The target is a NUDIX hydrolase from Chloroflexota.

Target sequence: MHTFRNMSQLNDWLLAKGVDTSSWGKNGSKTVTHLWQEYTRGEVSFQDSPPLRRVNVVQLNIRRDNQVLIEAAQEFCDGRLRHRNQPPSEKMKPGESYIDAALRCCQEELGVSPERVQIIPDTHKIIDVETESISYPGLKTQYTFHIVDATIKNLPESAFWKENEVKDKGDPIRRHYWVWQTV

Starting binder sequence: MEIETTLTYDEFKELVEELGMEGPAEEALKRAKKSGSVKLPIRNTSDNEVSLKELFKTAVYAMQI

The two are predicted to dock like this:
Amino acid sequence: MHTFRNMSQLNDWLLAKGVDTSSWGKNGSKTVTHLWQEYTRGEVSFQDSPPLRRVNVVQLNIRRDNQVLIEAAQEFCDGRLRHRNQPPSEKMKPGESYIDAALRCCQEELGVSPERVQIIPDTHKIIDVETESISYPGLKTQYTFHIVDATIKNLPESAFWKENEVKDKGDPIRRHYWVWQTV
Amino acid sequence: MEIETTLTYDEFKELVEELGMEGPAEEALKRAKKSGSVKLPIRNTSDNEVSLKELFKTAVYAMQI
Repeated sequence: MHTFRNMSQLNDWLLAKGVDTSSWGKNGSKTVTHLWQEYTRGEVSFQDSPPLRRVNVVQLNIRRDNQVLIEAAQEFCDGRLRHRNQPPSEKMKPGESYIDAALRCCQEELGVSPERVQIIPDTHKIIDVETESISYPGLKTQYTFHIVDATIKNLPESAFWKENEVKDKGDPIRRHYWVWQTV
Repeated sequence: MEIETTLTYDEFKELVEELGMEGPAEEALKRAKKSGSVKLPIRNTSDNEVSLKELFKTAVYAMQI
């Protein structure tokens, strides 16, 4: 595990490893400041040789009968829609079990308290992916996905909008559109 | 099971369309078109079986993170 005391050290490390960050923040990519924020939040770690960003992710198959809950779209504050078609997921934190991460994911993504959530451990899958992230061109990322089924009491039975809570200034996303997709 | 693969842009595009993953893969498709290919080393390291469809979908989701 490679550590940084400040963002300047992260910048220097990227340069030393030959990562060209001049395009970052464009065409779907994110900034070095965003990468630093991920690091300080404990959402990512770094390997020095070879240079890798490392991310652990929990992804939920939230089931009801033959359906799973999918985020179909995001609405931005300016009214623009982005179609996602993705299950709920969250970056895991250091020392966090996949069960605790799944419960936190439900709370953060859906506003659902842990007592409403039943995780089904027998469905737990682990998939490793190593590839170049859309977010940080030129920096290879090793992902470990923890995928697990869950049920949640008292979710709406039809598609619904979930308002984004005002937790961070400048968050461009106003609300999320959730749908039940037949599997 | 482990899949080490490099897909041409056309192969990647076909698979994305077959799986209905155009939304999640939007930026990845743009990058693959520009570069001509995409590398997707993927491995199931759990005791539970994982289908090829699920492995590929997970790789597409991973690229967005």

Nothing here has been measured: every structure and every outcome is a prediction.

The first step is L55H/I65M. In the binder, L55 on helix 3 rests against target I127, while the terminal I65 sits among target V57, K91, Y143 and F145. The pair scores below the starting design, which remains the incumbent. M65 keeps the same partners, but H55 hardly reaches I127, and hydrogen bonds to target D128, E130 and T131 disappear. A polar ring may be a poor cover for I127, though the substitutions are not tested separately.

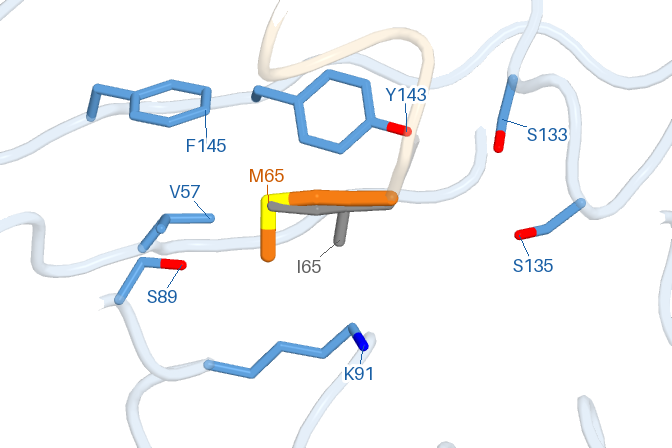
I65M is shown with target V57, K91, Y143 and F145, with the old side chain in gray, the new one in orange and target residues in blue. The close-ups each come from a single predicted structure, whose polar contacts are dashed; only those that persist from model to model count as bonds in the text.

Next comes K39E on binder strand 2, where the lysine hydrogen-bonds through its backbone to target T131. The calculation favors it, and it becomes the incumbent. E39 keeps that bond and adds a salt bridge to target K140. Replacing a like charge with an opposite one probably explains the gain, which comes even as binder Y61 loses contact with target Q59 and F145.

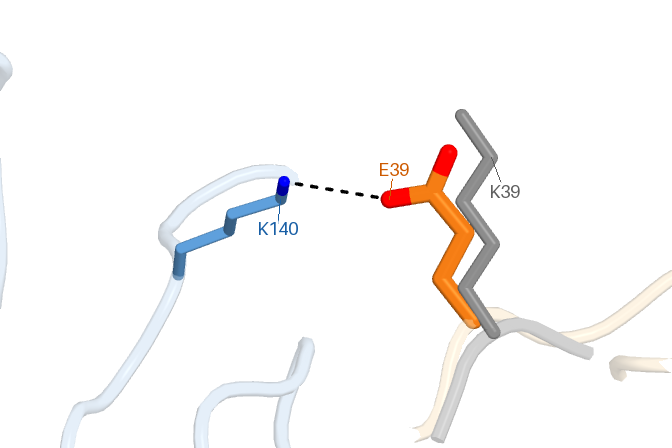
K39E is shown with target K140.

R31K/L40I alters helix 2 and strand 2. Binder R31 hydrogen-bonds to the backbone of target N27 and I134 and leans on I134, while L40 touches target T131. The step is predicted to weaken binding and is dropped. K31 gains a salt bridge to target E132 but loses the backbone bonds, and I40 only grazes the target. Lysine may be unable to span the loops as arginine's broad guanidinium group does, although I40 could also contribute.

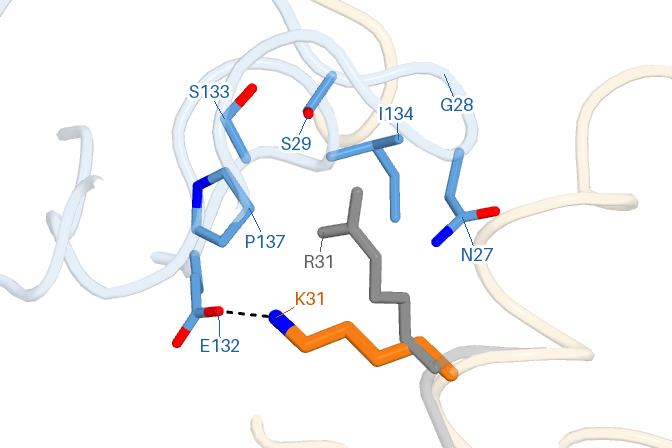
R31K is shown with target N27, E132 and I134.

R31Y changes the same arginine alone, with its bonds to the target backbone at N27 and I134. It scores below the incumbent. The tyrosine lies against target E132 and I134 and hydrogen-bonds to E132, but the backbone bonds are gone and binder E27 leaves I134. As with lysine, contact with E132 appears not to replace what arginine provides.

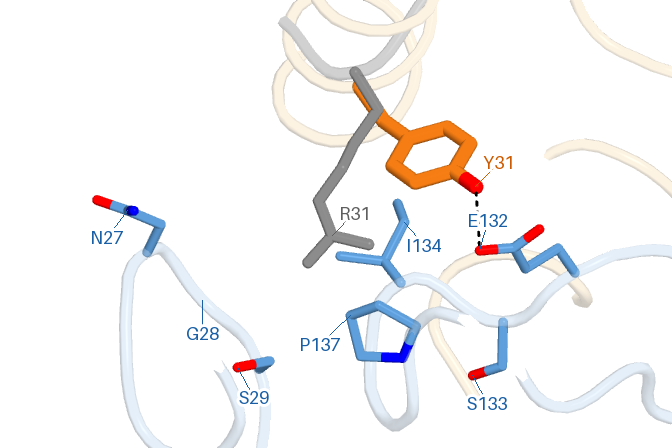
R31Y is shown with target N27, E132 and I134.

P24A/R31Y combines that substitution with one at a binder loop proline that touches target N85. The calculation disfavors the pair. A24 still meets N85, and Y31 again trades the backbone bonds for contact with target E132. Since R31Y is unfavorable alone, the result says little about alanine.

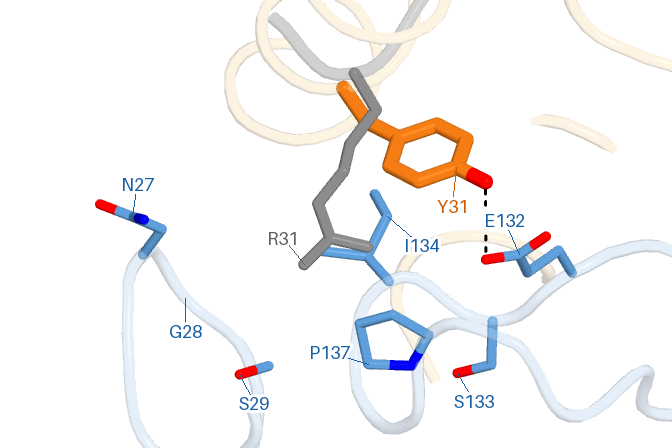
R31Y, from the P24A/R31Y variant, is shown with target N27, E132 and I134.

P24S changes only the proline beside target N85. Predicted binding is essentially unchanged, and the incumbent stays. S24 merely brushes target H83, R84 and Q86, which suggests that the proline's contact contributes little.

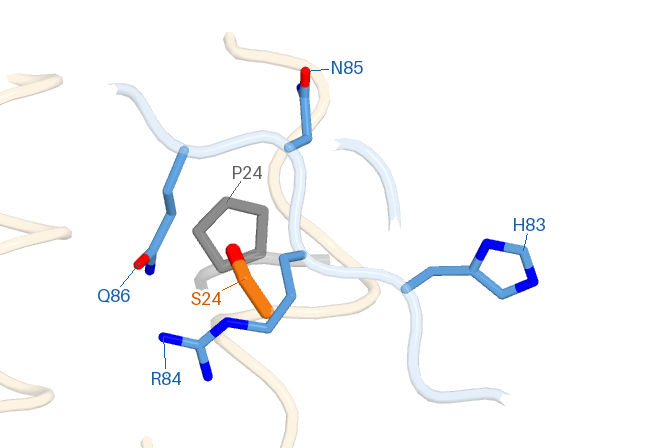
P24S is shown with target H83, R84, N85 and Q86.

In N44F/E54D, the binder's strand 2 asparagine only skims target I126, whereas E54 on helix 3 lies along target K125 and forms a salt bridge with it. The step is predicted to destabilize the complex substantially. F44 reaches target I127, and the shorter D54 keeps the salt bridge without the packing. Nearby, binder T45 loses hydrogen bonds to target I126 and D128, and S46 loses packing against I126. The bulky ring may disturb this stretch, but the shortened acid could share the blame.

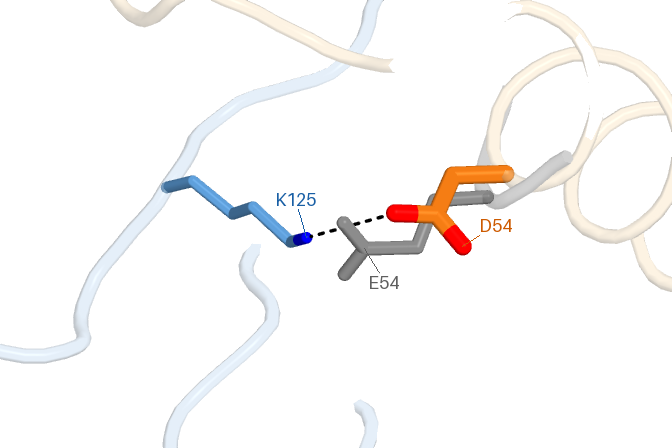
E54D is shown with target K125.

M63Q/I65Y changes the binder's C-terminal end, where M63 bonds backbone to backbone with target I134 and I65 sits among target V57, K91, Y143 and F145. It scores far below the incumbent. Both positions keep their partners, and Y65 adds a hydrogen bond to target S89, although binder T45 loses one to target I126. These contacts do not explain so large a drop.

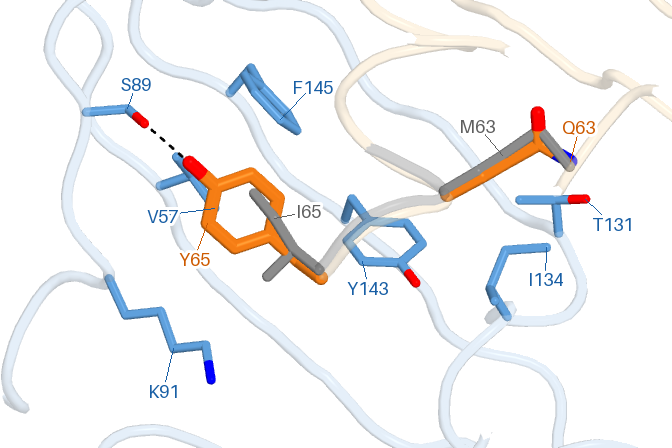
M63Q and I65Y are shown with target V57, S89, K91, I134, Y143 and F145.

E54Y replaces the binder glutamate paired with target K125. The substitution is predicted to weaken binding. Y54 turns to target I127 and I147, giving up both the salt bridge and the packing along K125, and several contacts shift elsewhere. The new hydrophobic contact seems not to compensate for leaving the lysine.

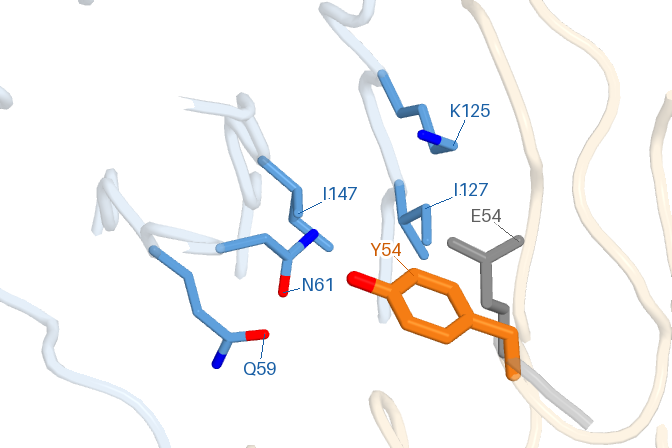
E54Y is shown with target K125, I127 and I147.

E54L/Y61F changes the same partner of target K125 together with binder Y61, which rests against target Q86 and P87. The calculation strongly disfavors it. The binder cannot be placed reliably, so its new contacts are unknown. Losing the charge at 54 would fit the E54Y result, but removing the tyrosine hydroxyl may matter too.

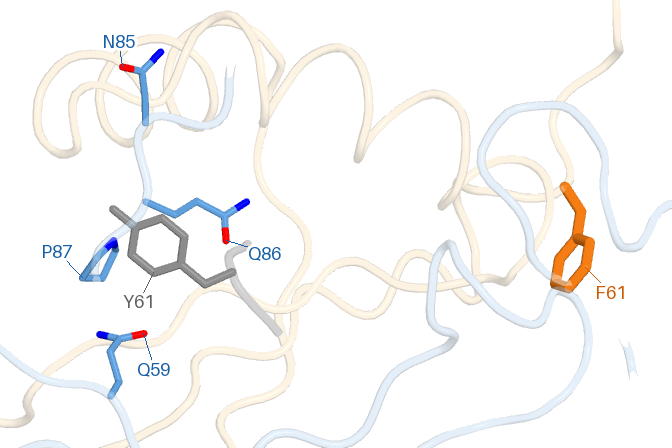
Y61F is shown with target Q59, N85, Q86 and P87, with the variant laid onto the earlier design's pose.

The next step is E39Y/A62V. Binder E39 bonds to target T131 and K140, while A62 on helix 3 nestles among target V129, Y143 and F145, its backbone bonded to Y143. The pair scores far below the incumbent. Y39 loses both of its bonds, and V62 keeps its neighbors but loses the hydrogen bond. The missing salt bridge is a likely cost, and a branched side chain may also crowd the site that alanine fits.

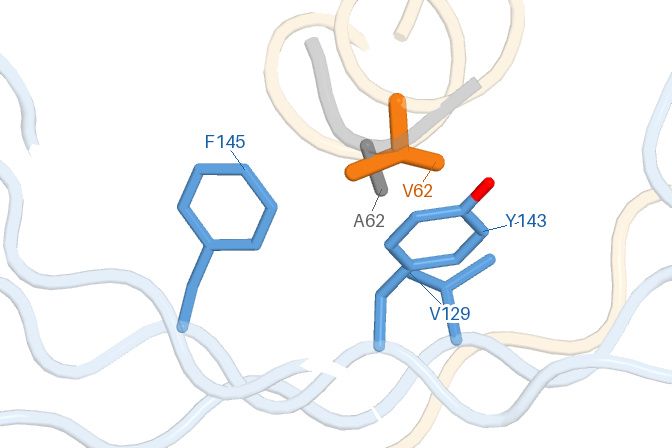
A62V is shown with target V129, Y143 and F145.

R31H/S46T changes the binder arginine bonded to target N27 and I134, plus a loop serine that touches target K125 and I126 and hydrogen-bonds to the I126 backbone. A large loss in binding is predicted. H31 makes only glancing contact with target E132, and T46 keeps the packing without the hydrogen bond. Histidine is probably too short to do arginine's job, though threonine's share is unresolved.

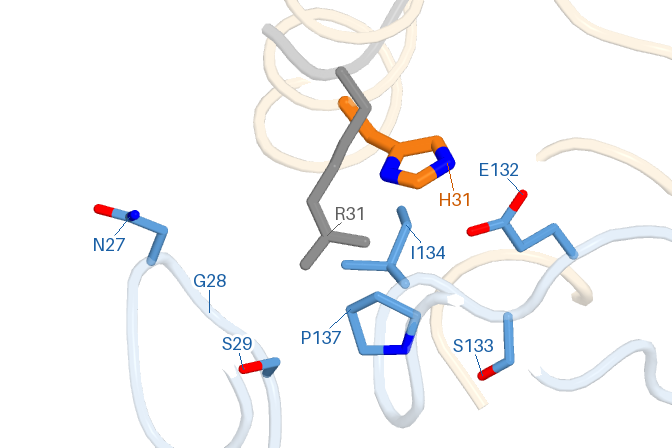
R31H is shown with target N27, E132 and I134.

S46V/N48T takes the same serine, bonded to target I126, along with binder loop residue N48, which hydrogen-bonds to the backbone of target D122 and H124. The calculation disfavors the step. V46 still touches I126 and T48 is barely within reach of target K125, but neither keeps its hydrogen bonding. Binder T45 also comes unpaired from I126. The loop seems to need polar groups placed to meet the target's backbone.

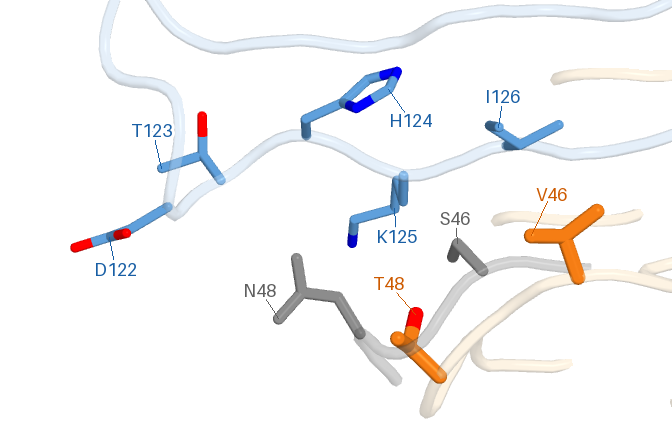
S46V and N48T are shown with target D122, H124, K125 and I126.

In L40F/T45K, the binder leucine on strand 2 touches target T131, and the loop threonine just past that strand hydrogen-bonds to target I126 and D128. The step is predicted to stabilize the complex and becomes the incumbent, with E39 retained. K45 keeps the backbone pairing with I126, lies along I126 and D128, and forms a salt bridge with D128. F40 only skirts target V129, E130 and T131. The charge pair is the likelier source of the gain, but neither substitution is tested alone.

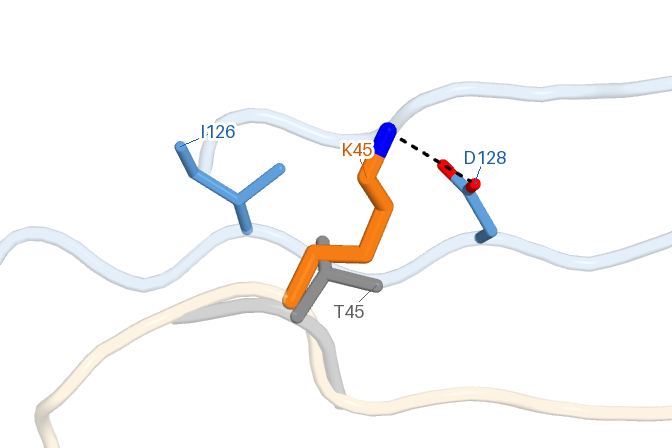
T45K is shown with target I126 and D128.

P41K/R43K changes binder strand 2 residues whose backbones pair with target E130 and D128, respectively. It scores above the incumbent and is carried forward. Both pairings persist, and K41 adds packing and a salt bridge with E130. Binder F40 now settles against target T131, A59 meets target V129, and S46 pairs its backbone with target I126. The new charge may help, as may removing a proline, which lacks a backbone NH and restricts a strand's shape. The effect of K43 cannot be separated.

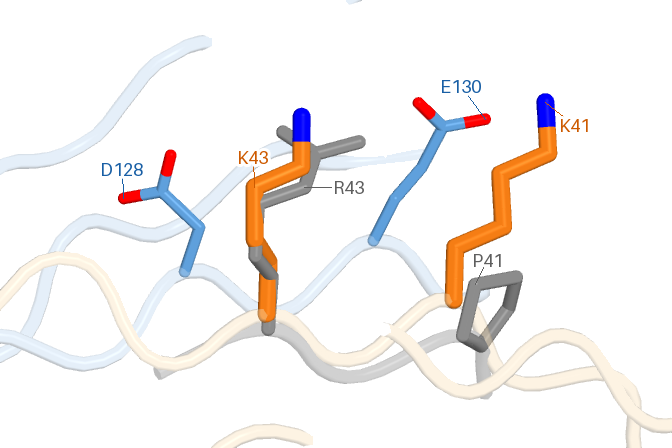
P41K and R43K are shown with target D128 and E130.

F40R/N44D places charges on binder strand 2, where F40 touches target T131 and N44 only skims target I126. The pair is predicted to weaken binding sharply. Neither new side chain makes much contact. Binder R31 gains a salt bridge to target E132 but loses its bond to target N27, and S46 loses packing against I126. Positions 40 and 44 may help support the binder's own fold, though the contacts do not establish this.

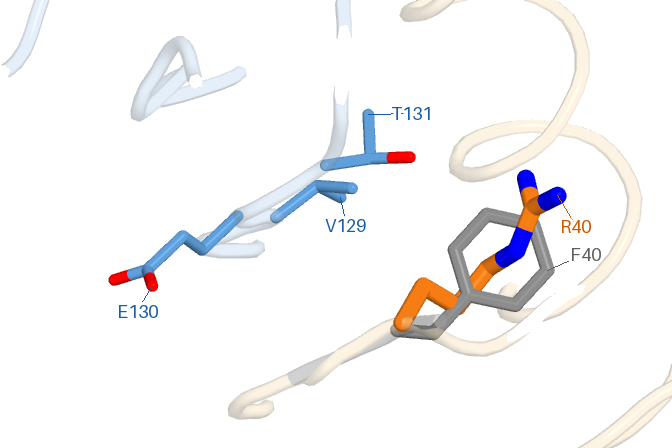
F40R is shown with target V129, E130 and T131.

K41W replaces the binder lysine that lies along target E130 and forms a salt bridge with it. It scores about level with the incumbent, which is kept. W41 preserves the backbone pairing and spreads across target D128 and E130. Either the broader contact offsets the lost salt bridge, or the advantage of lysine lies mostly in replacing proline.

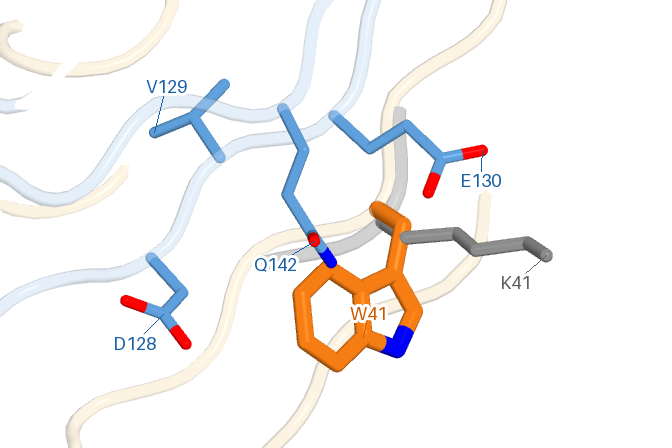
K41W is shown with target D128, V129 and E130.

The best design overall carries K39E/L40F/P41K/R43K/T45K. It scores far above the start, and its interface is predicted with confidence.

Final binder sequence: MEIETTLTYDEFKELVEELGMEGPAEEALKRAKKSGSVEFKIKNKSDNEVSLKELFKTAVYAMQI

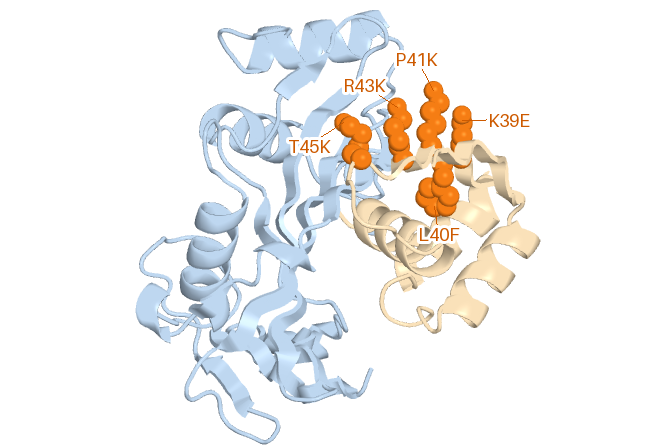
The whole final complex is shown with the target in pale blue, the binder in pale orange and the side chains that differ from the start as orange spheres.

The predictions favor a binder that pairs its backbone with the target strand from I126 to T131 and complements the charges around it. That means glutamate at binder 39 for target K140, lysine at 45 for D128, and glutamate at 54 for K125. At 41, lysine facing target E130 and tryptophan do about equally well. Arginine is preferred at 31, where it reaches the target backbone at N27 and I134, and serine at 46 and asparagine at 48 supply further hydrogen bonds to the target backbone.

The best design also covers target I127, V129, Y143, F145 and V57 with binder L55, T58, A59, A62 and I65, and sets Y61 against target Q86 and P87. Binder position 24 tolerates serine. The calculations argue against replacing R31, removing the acid at 54, or giving up hydrogen bonds to the target backbone for new side-chain contacts. On the weaker evidence of paired substitutions, they also discourage extra bulk at 62 or 65, polar replacements at 55 or 63, arginine at 40, and phenylalanine or aspartate at 44.